Researcher: The target is a DUF3284 domain-containing protein from Companilactobacillus: MKYTYKMKASQEAVYQALMREQLHYFQQFIPGLKKLRPRVEINKKLQTKQSKKSVDTTIKVSEIKQPELYIQEADSSNGHIVQTFNIVKTGETCELVYSEDMYTIKGGAKRSYGLLTPLYKYSFNSACKKRGIYLDKVALERFTKSESKI

The starting nanobody, numbered sequentially along its chain, is: QVQLQESGGGLVQAGGSLRLSCATSTHLFDLAGMAWFRQAPGKEREFVAVLFWDGDRTDYANSVKNRFTISRDNAKNTVYLQMNSLKPEDTAVYYCAADLFMPVFVLLLEFSNWGQGTQVTVSS

Modeller: Every structure and binding outcome here is predicted rather than measured.

Researcher: The first step is L108→Y in CDR3, where the leucine rests against target T48 and I81. What happens?

Modeller: It is predicted to improve binding and becomes the template for further substitutions. Tyrosine keeps both contacts and adds target L46 and Q47, so its ring probably covers this strand surface more fully.

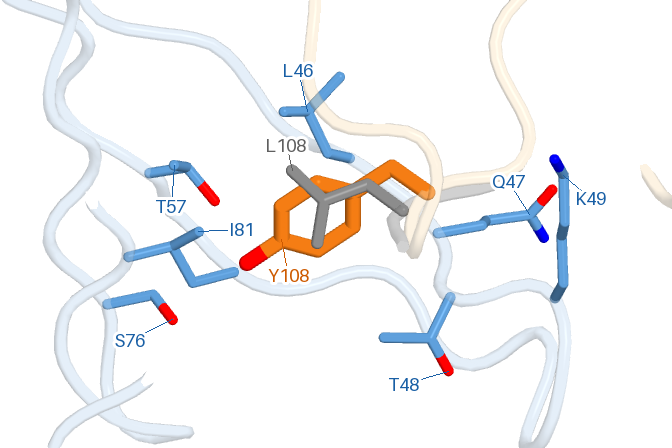
L108→Y, with the old side chain gray, the new one orange, and target residues including L46, Q47, T48 and I81 blue. Dashes in these pictures mark polar contacts in a single prediction; only those that persist from model to model count as bonds in the text.

Researcher: What about H27→K/L109→N? Binder H27 hydrogen-bonds to target E141, while binder L109 pairs backbones with target Q47 and leans on K49.

Modeller: Together they are predicted to impair binding severely, so the template stays. No reliable pose emerges. Losing the nonpolar side chain at 109 may contribute, but neither substitution is isolated.

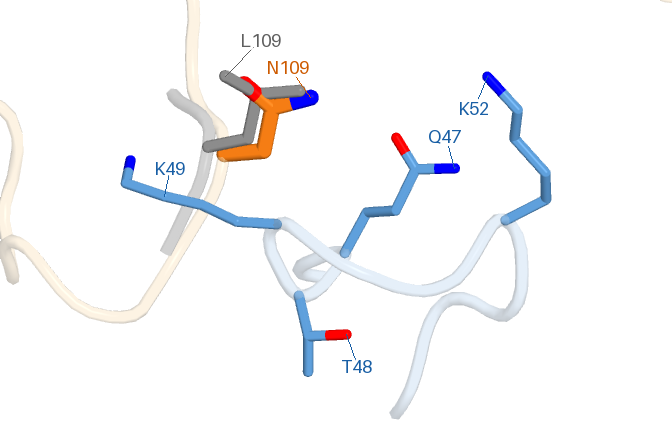
L109→N beside target Q47, K49 and K52.

Researcher: And D54→L/L107→N? Binder D54, in CDR2, hydrogen-bonds to target S126; binder L107 touches target Y120 and pairs backbones with K49.

Modeller: Binding is predicted to be greatly impaired, and the pair is dropped. The nanobody cannot be placed with confidence, so blaming the removed hydrogen-bonding group or the added polarity at 107 is guesswork.

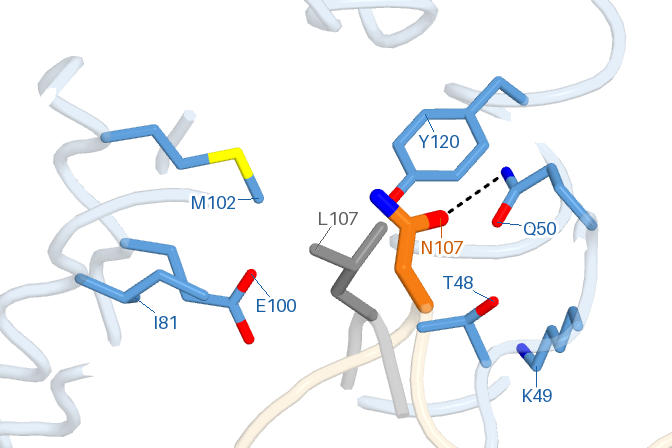
L107→N among target K49, I81, M102 and Y120.

Researcher: H27→N/Y108→F replaces the histidine bonded to target E141 and the tyrosine covering target L46, Q47, T48 and I81. How does it fare?

Modeller: It is predicted to impair binding and is not kept. The asparagine finds no stable partner. Phenylalanine trades target Q47 and I81 for T57, A74 and a backbone hydrogen bond to K49. Either change could be responsible.

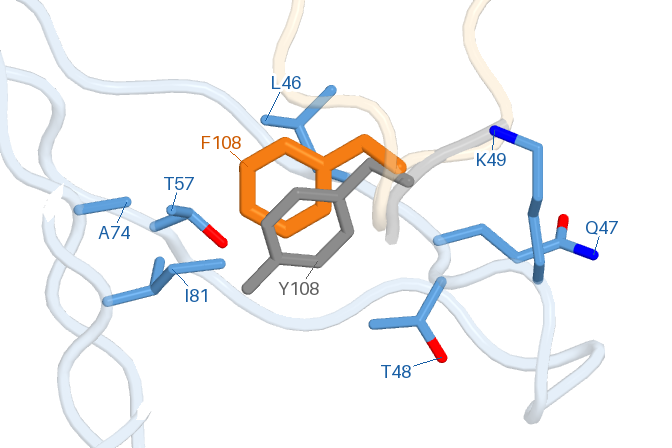
Y108→F with target L46, T48, T57 and A74.

Researcher: Next is V106→G/Y108→R. Alongside that tyrosine, it replaces a valine lying against target E100, F124 and A127, with backbone bonds to K49 and E100.

Modeller: This step is predicted to impair binding, leaving the template unchanged. Glycine only grazes target E100 and Y120, and arginine retains just L46. Reduced packing at both positions is the likely cost.

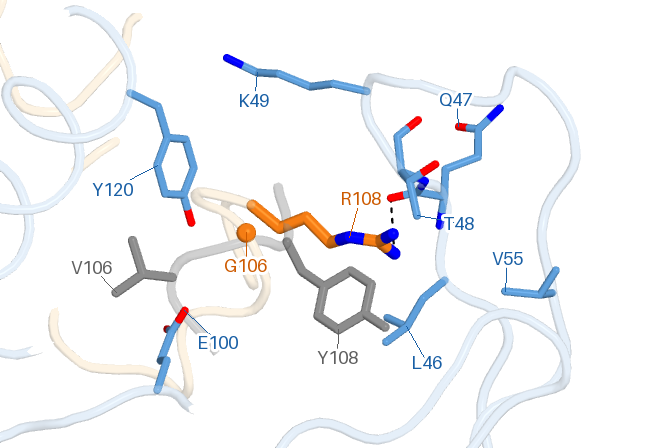
V106→G/Y108→R near target L46, K49, E100 and Y120.

Researcher: What does F105→W/L109→D do? The phenylalanine contacts target E73, A74, I81, Q83 and E100; the leucine lies along target Q47 and K49.

Modeller: It is predicted to impair binding sharply and is discarded. There is no dependable pose to interpret. Tryptophan may be too bulky, aspartate may suit a packing position poorly, or both.

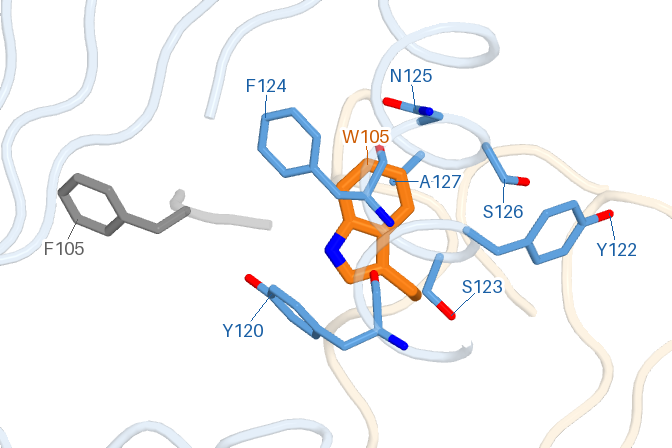
F105→W, overlaid on the template's pose, with target Y120, S123, F124 and A127.

Researcher: And L31→I/Y108→W? Binder L31, in CDR1, touches target K130, I133 and Y134, and the tyrosine still spans target L46 to T48 and I81.

Modeller: The pair is predicted to impair binding, so it is set aside. Isoleucine keeps only target Y134, and tryptophan only L46 and T48. Shape seems to matter beyond hydrophobicity, though the effects cannot be separated.

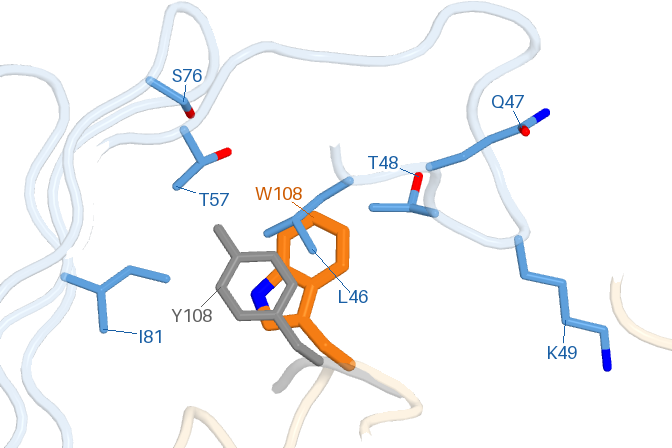
Y108→W beside target L46, Q47, T48 and I81.

Researcher: How about V104→S/L107→A? These side chains meet target Y25 and Y120, respectively, and both residues make backbone hydrogen bonds.

Modeller: Predicted binding is about the same, and the template stands. Both side-chain contacts disappear, but serine keeps the backbone bonds to target Q83 and R131, and alanine the pairing with K49. The backbone apparently does much of the work here.

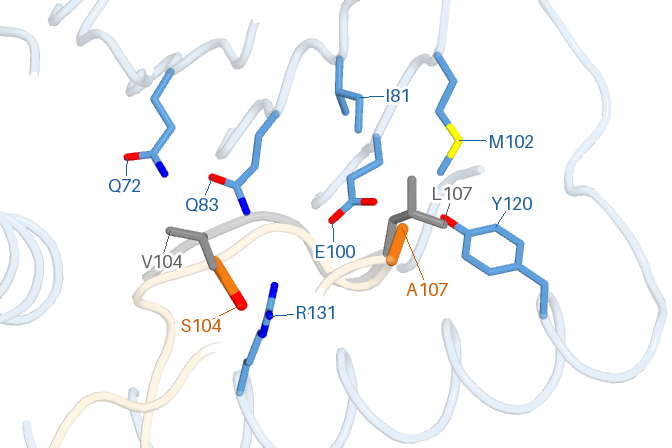
V104→S/L107→A with target Q83, Y120 and R131.

Researcher: In D56→G/F105→H, the aspartate has no lasting target contact, while the phenylalanine sits among target E73, A74, I81, Q83 and E100. What follows?

Modeller: These substitutions are predicted to improve binding, and both enter the template. Histidine contacts target I81 and M102 and hydrogen-bonds to E100, so a smaller, polar ring may suit that acidic neighbour. Glycine makes no persistent contact, but could affect CDR2's shape.

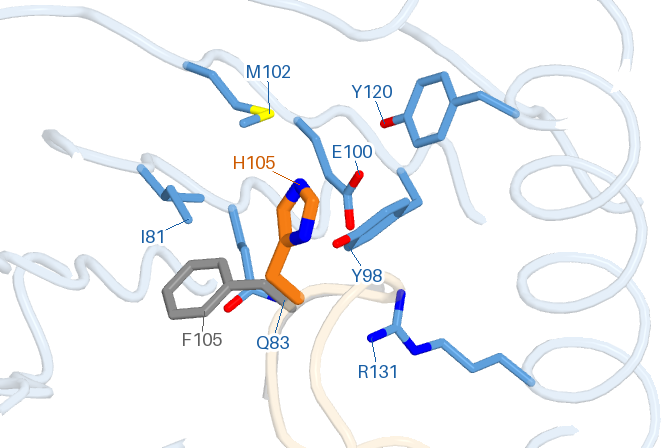
F105→H among target I81, E100 and M102.

Researcher: What of R57→I/S112→T? The arginine has no consistent partner in this template, and the serine's backbone bonds to target Q28.

Modeller: They are predicted to leave binding essentially unchanged and are not adopted. Isoleucine merely brushes target Y122, and threonine preserves the backbone bond, so probably little is gained or lost.

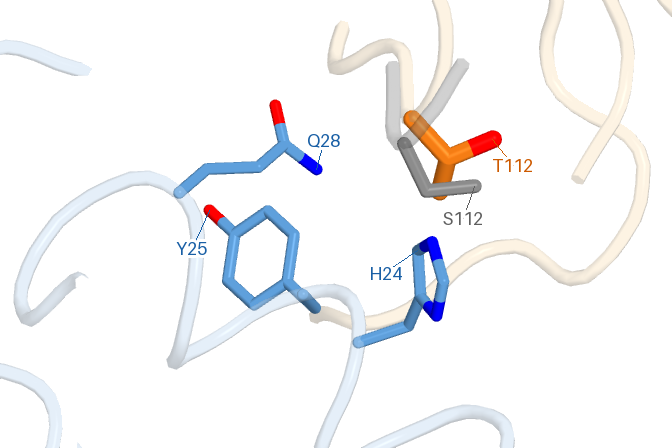
S112→T near target H24, Y25 and Q28.

Researcher: Then G33→D/H105→A. The CDR1 glycine hardly reaches target K130; the histidine touches target I81 and M102 and bonds to E100.

Modeller: This is predicted to improve binding, giving a new template. Aspartate forms a salt bridge with target K130. Alanine fits against target I81 and Q83, with a backbone bond to Q83. The charge pairing plausibly helps, although neither substitution can take sole credit.

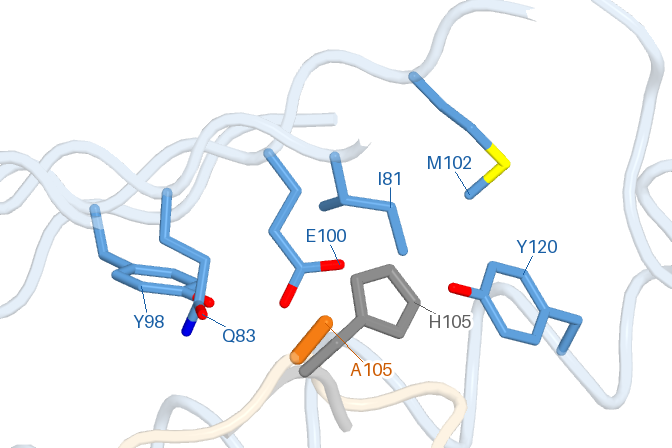
H105→A with target I81, Q83 and E100.

Researcher: D33→E lengthens the acid paired with target K130. Does that matter?

Modeller: Little change in binding is predicted, so aspartate stays. Glutamate makes the same salt bridge, suggesting that the flexible lysine accommodates either length.

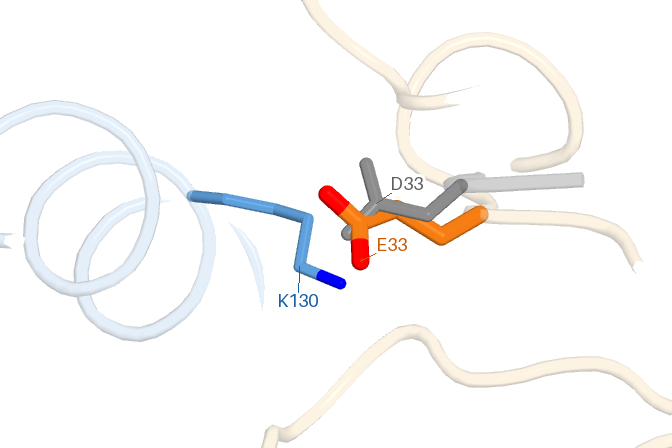
D33→E beside target K130.

Researcher: And L100→I/V106→G? The leucine rests on target Y134, and the valine on target E100, F124 and A127.

Modeller: The combination is predicted to impair binding and is not carried forward. Isoleucine still touches target Y134. Glycine keeps the backbone bonds to target K49 and E100 but loses the valine's packing. That loss is the likelier cause, though V106→G never appears alone.

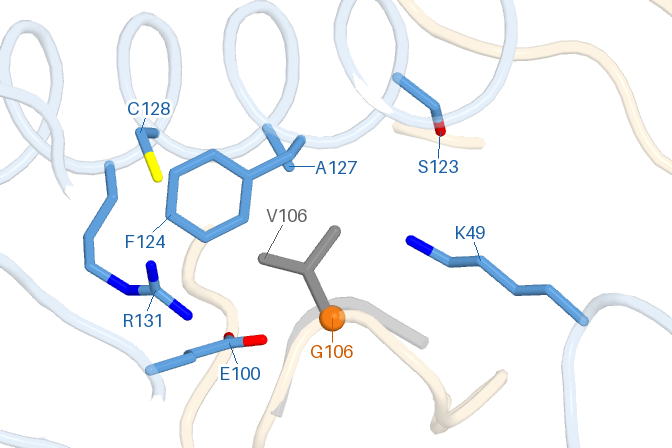
V106→G with target K49, E100, F124 and A127.

Researcher: What about L109→Y? Here the leucine lies against target Q47, K49 and K52, and pairs backbones with Q47.

Modeller: Binding is predicted to stay roughly level, and the template keeps leucine. Tyrosine retains the backbone pairing and contact with target K49, which appears sufficient.

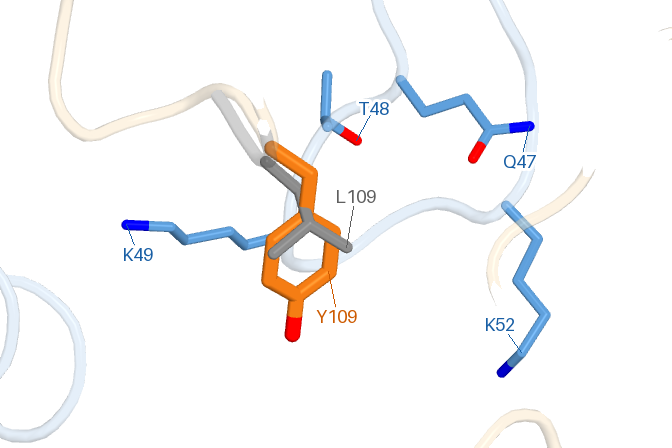
L109→Y alongside target Q47, K49 and K52.

Researcher: And L109→F, replacing the same leucine against the same residues?

Modeller: Predicted binding again hardly moves, so leucine remains. Phenylalanine keeps the backbone pairing and touches target K49 and K52. Their long hydrocarbon stems probably accept either a ring or an aliphatic chain.

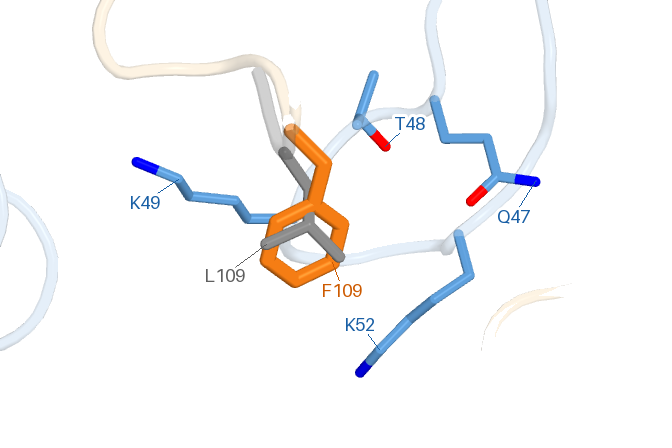
L109→F alongside target Q47, K49 and K52.

Researcher: How does L109→A compare at that site by target Q47, K49 and K52?

Modeller: It is predicted to impair binding and is left out. The backbone pairing survives, but the side-chain packing vanishes. Since both rings are tolerated, this position seems to need enough bulk to reach the lysines.

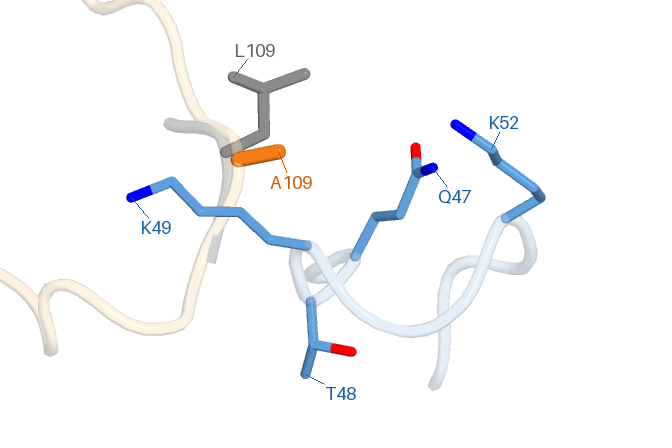
L109→A alongside target Q47, K49 and K52.

Researcher: Which design comes out best overall?

Modeller: G33→D/D56→G/F105→A/L108→Y is predicted to improve binding greatly over the start, with a confidently modelled interface. Its sequence is: QVQLQESGGGLVQAGGSLRLSCATSTHLFDLADMAWFRQAPGKEREFVAVLFWDGGRTDYANSVKNRFTISRDNAKNTVYLQMNSLKPEDTAVYYCAADLFMPVAVLYLEFSNWGQGTQVTVSS

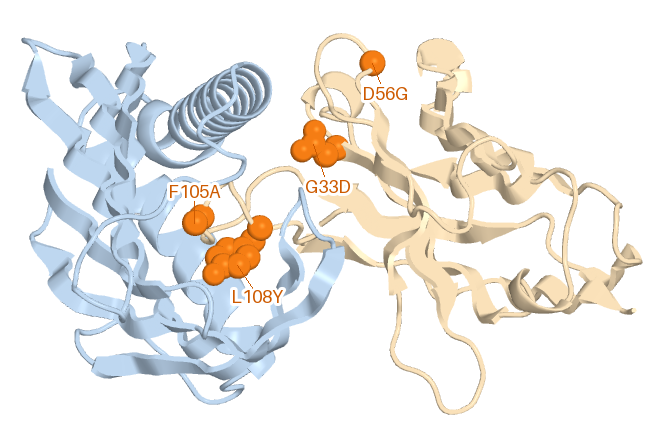
The final complex, with the target pale blue, the binder pale orange and side chains that differ from the start as orange spheres.

Researcher: So what does this target want from a binder?

Modeller: The predictions favor a CDR3 whose backbone hydrogen-bonds to target Q47, K49, Q83, E100 and R131, with binder F101 to P103 lying against the target's helices. Along that loop they favor valine at 106, tyrosine at 108 over target L46, T48 and I81, and leucine or a similarly substantial aromatic at 109. Position 105 accommodates alanine or histidine, while 104 and 107 tolerate smaller residues.

Around the loop, the modelled interface pairs acids with target lysines: aspartate or glutamate at binder 33 with target K130, and binder E44, D59 and E110 with target K45, K52 and K44, respectively.

The clearest thing to avoid is shrinking 109 to alanine. From paired substitutions only, the predictions also caution against glycine at 106, tryptophan at 105, asparagine at 107, asparagine or aspartate at 109, and replacing binder H27, L31, D54 or Y108.